# Fitting a nanobody to a coiled-coil surface

An arginine flanked by acidic residues marks this site on a coiled coil domain-containing protein from Gammaproteobacteria. Beside it lies a helical patch of largely hydrophobic side chains.

Target sequence: MSFTDAVKEKLNAQIELWEKQLDEQKAKLKSELADAKNQEAESSVREEAKKSIENNIELLQHKIEEAKDRLTDAVDS

Starting nanobody: ELQLVESGGGLVQAGGSLTVSCAASGDISNIRSMGWSRQAPGKERELVAEIISTDLDFYADTVKGRFTISRDNAKNTLYLQMNSLKPEDTAMYYCAARVKGSDGRSSYHWGQGTQVTVSG

Structure prediction before any mutation:
């Protein structure tokens, strides 16, 4: 397997893993927002949990973007 | 102008360790990733390792488990820790930066290289 093919394989595998993790974080956020609508659990602890989930989403999106950018260069060469 | 300056090369016995460094300066804002390549006499240049993201590194099969790439973003310095060195690791080691131009195309920029020689 060439180095370029090895890089493509690793990039695709990592993107797939991170996209799975992103979906999990989005599901967590959806659940957290549903609980807030019920108003029984409005608190600083709940707001901190929501912020943590949002930070994880942003981090994963950035990592996926960087990996996809690199994959584009590997495909073109 | 982007400048890449390697250092830390030298002569080391087989089984030994060495760290090479690459300081990046100048137009560093367009660097998308950084890595190390090497070229031995009579051979084609080969990519040894590359950092794409905090959790995404790539290594050539010939160096996996022996070499570690890392980056200090505060110093804009790239490192390659080389352990369990073998005579076949003898090469000129080049710092590489993948740079995105205004046209959206990537190109690699290289430093001058630092010589690593493994004897024994």

Every structure and outcome here is a computed prediction, and nothing was measured. Numbering runs sequentially along each chain rather than following an antibody scheme. Edited residues always belong to the binder, and the residues they touch to the target.

Initially, the binder's CDR2 loop spans the hydrophobic patch and reaches the arginine, target R70, while CDR3 meets target D69, R70 and D73.

## The hydrophobic patch and its acidic neighbours

The first mutant combines T54K, L56H and F58L in CDR2. T54 has no stable partner, L56 rests against Q14 and W18, and F58 covers V7, K10 and L11. It scores below the start. No reliable pose emerges, so poorer hydrophobic packing is only a possible cause.

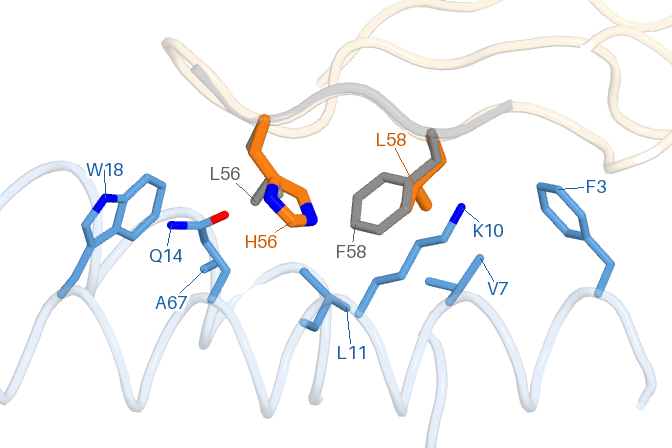
L56H and F58L are overlaid on the earlier pose, with old side chains gray, new ones orange, and target residues, including V7, L11 and W18, blue. Only one of the repeated predictions is pictured each time, with dashes for its possible hydrogen bonds; the text follows the consensus of the predictions, so the two can differ.

R98Y replaces a CDR3 arginine that forms salt bridges with D69 and D73 and lies against R70, despite their like charges. The result scores below the start. Its placement is uncertain, but a neutral tyrosine cannot keep those bridges, which probably matters.

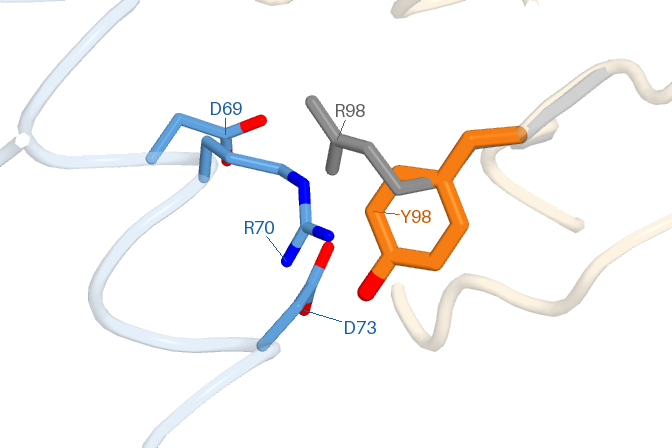
R98Y is overlaid on the earlier pose beside target D69, R70 and D73.

Next come S53N, F58L and K100R together. S53 hydrogen-bonds to E66, F58 covers V7, K10 and L11, and K100 in CDR3 pairs with D69 and D73. Scoring above the start, this mutant becomes the best design so far, and all three edits carry forward. N53 keeps the bond to E66, L58 loses L11, and R100 has no steady partner, while binder I52 gains contact with E66. These contacts do not readily explain the gain.

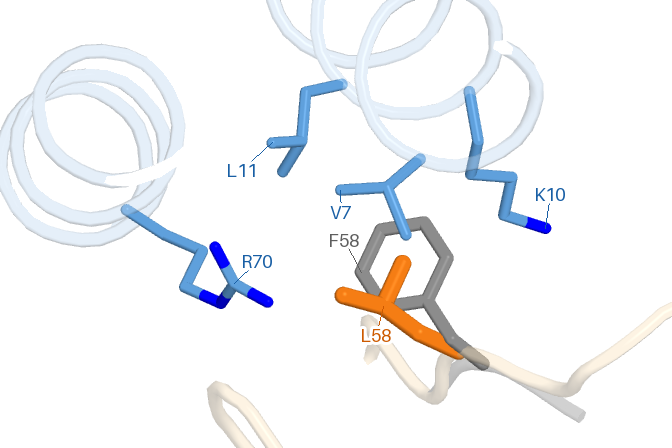
F58L is shown with target V7, K10, L11 and R70.

N53E puts an acid in place of the asparagine bonded to E66. It scores below the best design so far. E53 bonds to H62 instead, and binder L56 loses contact with target A67. Repulsion from the acidic E66 plausibly turns the glutamate away.

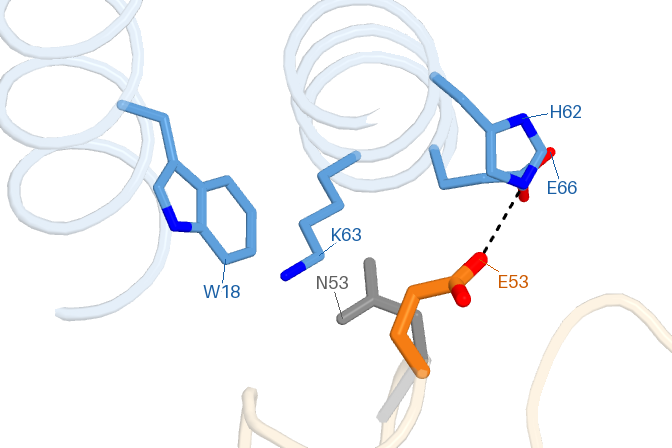
N53E appears with target H62, K63 and E66.

D55T, L56F and Y59G all fall in CDR2. D55 forms a salt bridge with K63, L56 now touches K10, Q14, W18 and A67, and Y59 grazes F3. The combination scores far below the best design so far and cannot be placed with confidence. Lost charge pairing, crowding and a looser backbone could each contribute.

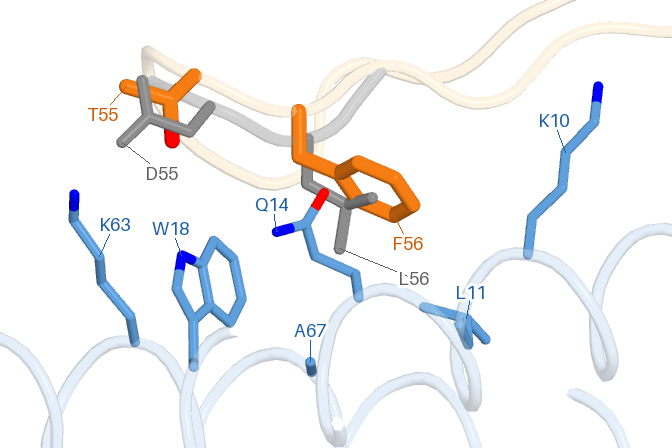
L56F and D55T are shown near target Q14, W18, K63 and A67.

L58F restores phenylalanine where leucine touches V7 and K10. This mutant scores above the best design so far and replaces it. The ring reaches F3 and L11 as well, suggesting that a broad aromatic side chain covers this patch better. Elsewhere, binder E50 meets F3, D57 pairs with K10 and R100 with D73, although N53 loses its bond to E66 and L56 leaves A67. The earlier gain therefore probably came despite F58L.

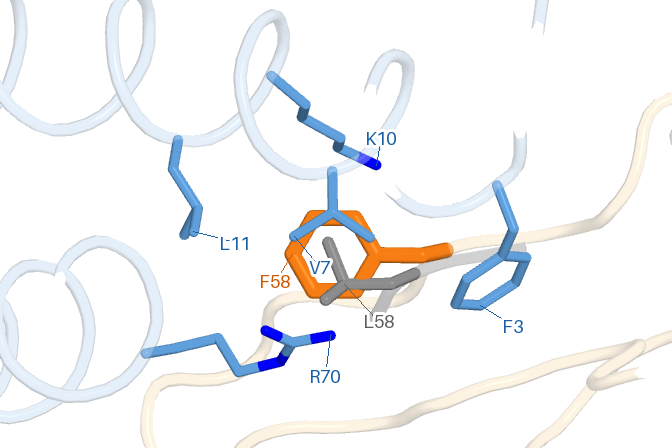
L58F faces target F3, V7, K10 and L11.

## Around target E66 and R70

R32Y, T54Y and R98K alter each of the CDRs. R32 in CDR1 pairs with E66 and D69, T54 still lacks a steady partner, and R98 bridges D69 and D73. Together they score far below the best design so far. There is no dependable pose, but removing arginines from an acidic surface is a likely cost, even though lysine keeps the charge at 98.

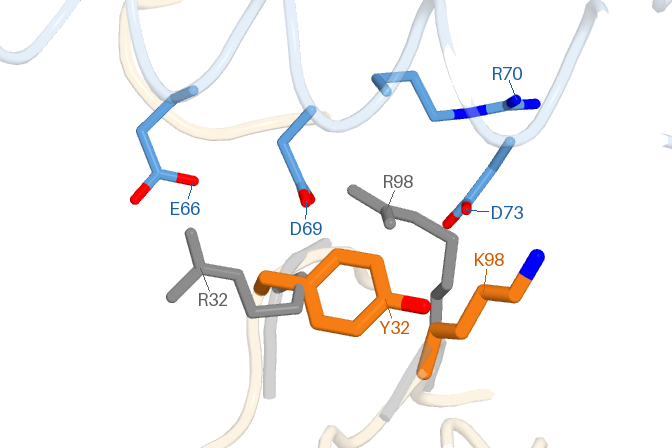
R98K and R32Y are overlaid on the earlier pose near target E66, D69, R70 and D73.

I52L shifts the branch point of a CDR2 side chain lying against R70. It scores above the best design so far and is kept. L52 touches both E66 and R70, while binder N53 and T54 gain backbone hydrogen bonds to E66, which also bonds to the T54 side chain. Leucine's shape seems to let the loop settle around this glutamate. That apparently outweighs binder E50 and R98 losing their packing against R70, and R98 its bridge to D69.

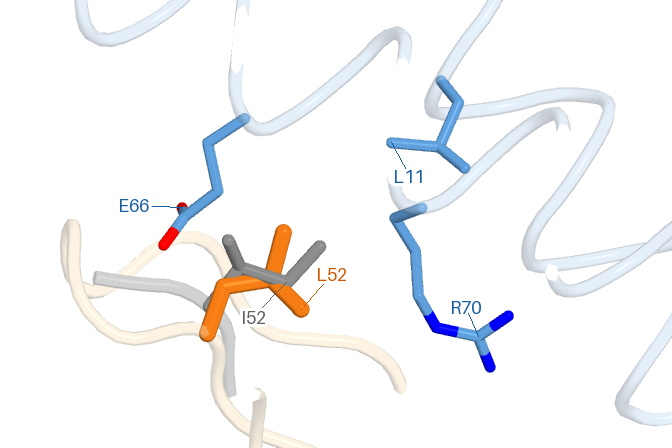
I52L is shown with target L11, E66 and R70.

Another mutant carries R32H, L52F and R98D. R32 now only brushes E66, L52 sits against E66 and R70, and R98 pairs with D73. The mutant scores far below the best design so far. Its pose is unresolved, though aspartate may be repelled by D73 and phenylalanine may crowd the loop.

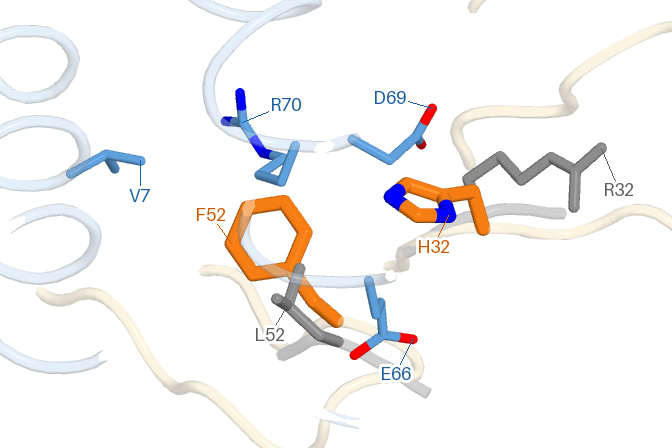
L52F and R32H are overlaid on the earlier pose beside target V7, E66, D69 and R70.

L56I reshapes the leucine that rests on Q14 and W18. This scores below the best design so far. I56 keeps W18 but trades Q14 for K10 and L11. Leucine may simply fit better, though the contacts alone do not show why.

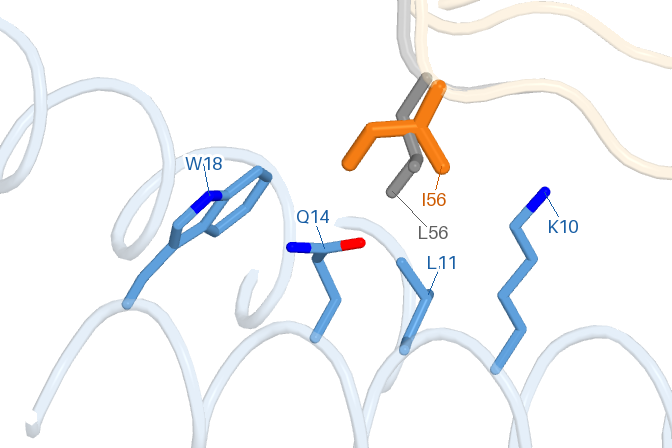
L56I appears among target K10, L11, Q14 and W18.

L52Q puts a polar amide where leucine meets E66 and R70. The glutamine version scores below the best design so far. It still touches R70 and hydrogen-bonds to the backbone of E66, but that bond may not repay the cost of taking an amide out of water.

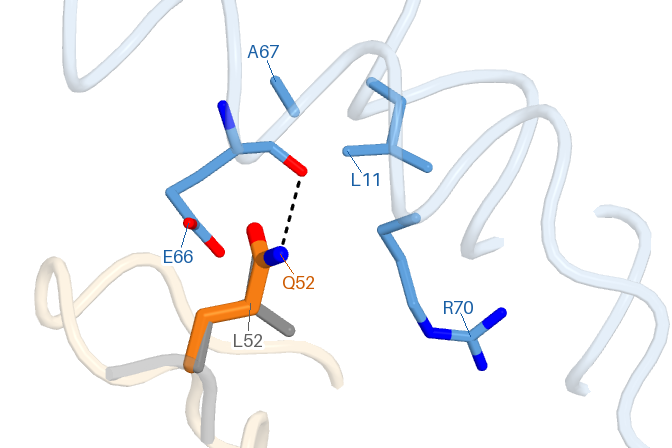
L52Q is shown beside target E66, A67 and R70.

T54R replaces a threonine that now nestles against K63 and E66 and hydrogen-bonds to the latter. It scores below the best design so far. R54 finds no lasting partner, and binder N53 swaps its backbone bond to E66 for a side-chain one. New contacts from binder D55 to K63 and L56 to K10 apparently cannot make up for the threonine's bonds.

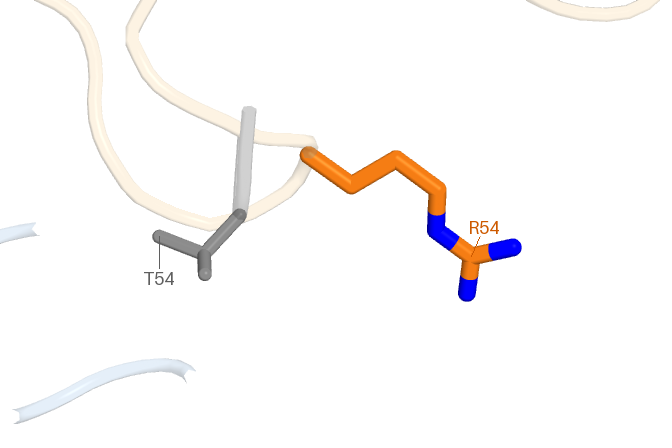
T54R is shown with the old binder overlaid on the new pose and no target residue near enough to draw.

## Across the site, from target F3 to D73

L56I, F58L and S106K are made together. L56 touches Q14 and W18, F58 covers F3, V7, K10 and L11, and S106 in CDR3 hydrogen-bonds to D73. This mutant scores far below the best design so far. K106 gains a salt bridge to D73, and binder R32 and R98 regain bridges to E66 and D69, respectively. However, I56 loses Q14, L58 loses F3, and binder L52 and N53 lose contacts with E66. Added charge pairs seem unable to offset a poorer CDR2 fit, although S106K is not tested alone.

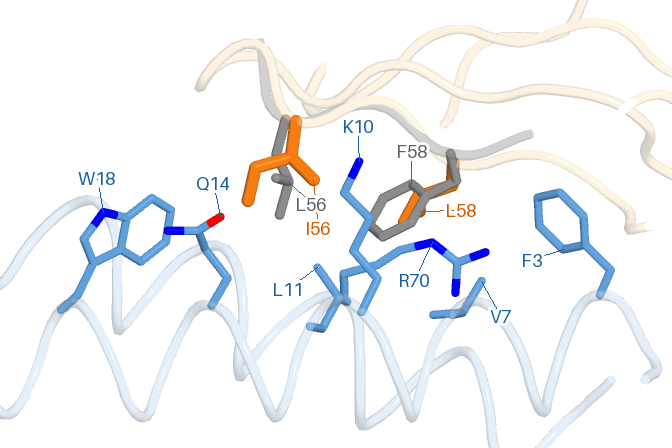
F58L and L56I are shown against target F3, V7, L11, Q14 and W18.

R98Y is tried again, now with the arginine paired to D73 and still near R70. Here it scores far below the best design so far. No trustworthy pose results, but the outcome again suggests that pairing with D73 is worth the nearby like charge.

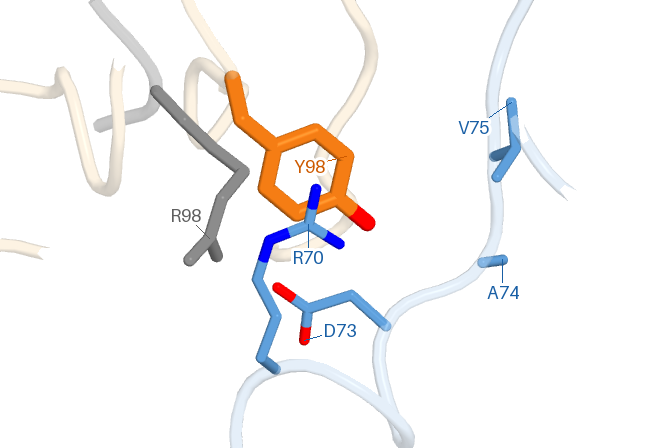
R98Y appears with target R70, D73, A74 and V75.

T54W sets a large ring where threonine touches K63 and bonds to E66. The mutant scores below the best design so far. W54 spreads over target L59, H62, K63 and E66, but the hydrogen bonds from binder positions 53 and 54 to E66 disappear. Those bonds appear more valuable than the extra covered surface.

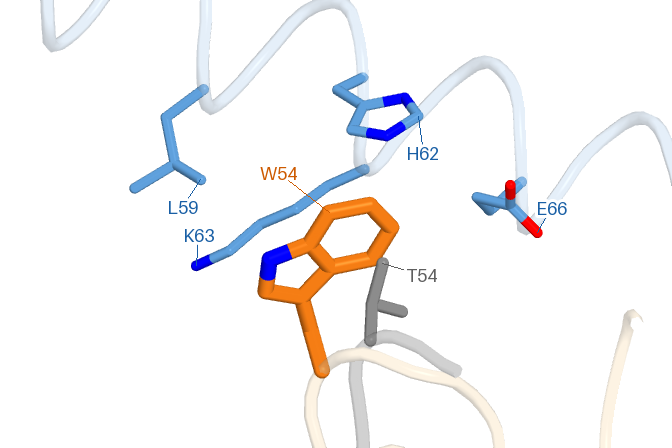
T54W is shown with target L59, H62, K63 and E66.

T54R, F58S and R98I change the threonine bonded to E66, the ring over F3, V7, K10 and L11, and the arginine paired with D73. The trio scores far below the best design so far. With no convincing pose the blame cannot be divided, though each edit removes chemistry suited to its part of the target.

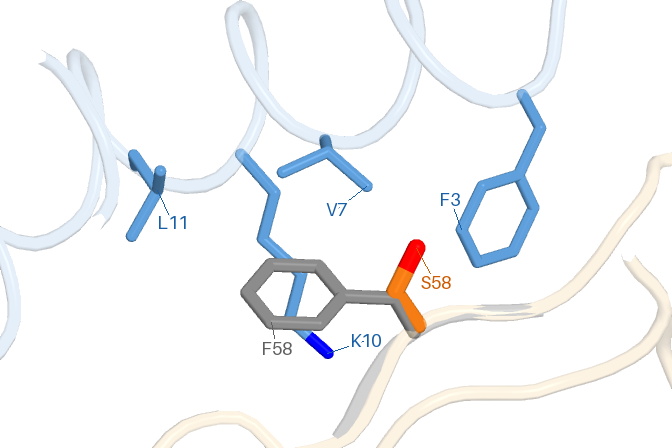
F58S is overlaid on the earlier pose by target F3, V7, K10 and L11.

L52I, T54S and F58L are conservative swaps in CDR2. L52 meets E66 and R70, T54 meets K63 and E66, and F58 spans F3, V7, K10 and L11. Combined, they score far below the best design so far. I52 keeps its partners, but S54 only skims K63, L58 loses F3 and L11, and binder D57 loses its salt bridge to K10. Small changes in shape probably add up along the loop.

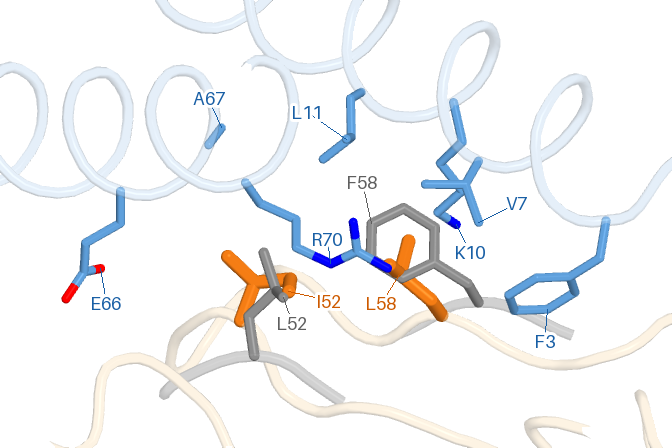
F58L and L52I appear with target F3, V7, L11, E66 and R70.

## What this surface wants from a binder

The best design overall carries I52L, S53N and K100R, with F58 as it began. It scores far above the start, and its interface is predicted with moderate confidence.

Final sequence: ELQLVESGGGLVQAGGSLTVSCAASGDISNIRSMGWSRQAPGKERELVAEILNTDLDFYADTVKGRFTISRDNAKNTLYLQMNSLKPEDTAMYYCAARVRGSDGRSSYHWGQGTQVTVSG

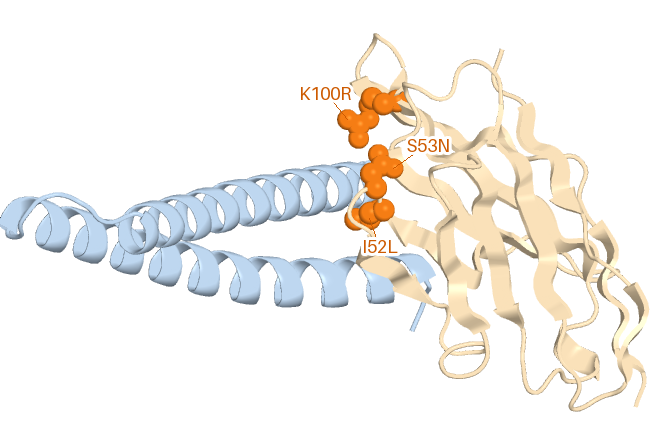
The final complex shows the target in pale blue and the binder in pale orange, with the I52L, S53N and K100R side chains as orange spheres.

The predictions favor a closely fitted CDR2. On the hydrophobic side, that means phenylalanine at binder position 58 over target F3, V7, K10 and L11, and leucine at 56 against target Q14 and W18. At target E66, they favor leucine at 52, a neutral residue such as asparagine at 53, and a compact, hydrogen-bonding threonine at 54.

Complementary charges surround this core in the model. Binder E50 pairs with target R70, D57 with target K10, and R98 with target D73. Binder R100 also reaches target D69 and D73, although neither K100R nor S53N is tested alone.

The predictions disfavor shrinking the ring at 58, isoleucine at 52 or 56, glutamine at 52, an acid at 53, bulk at 54, and giving up the arginine at 98. An added contact is not expected to help if it costs the hydrogen bonds around target E66.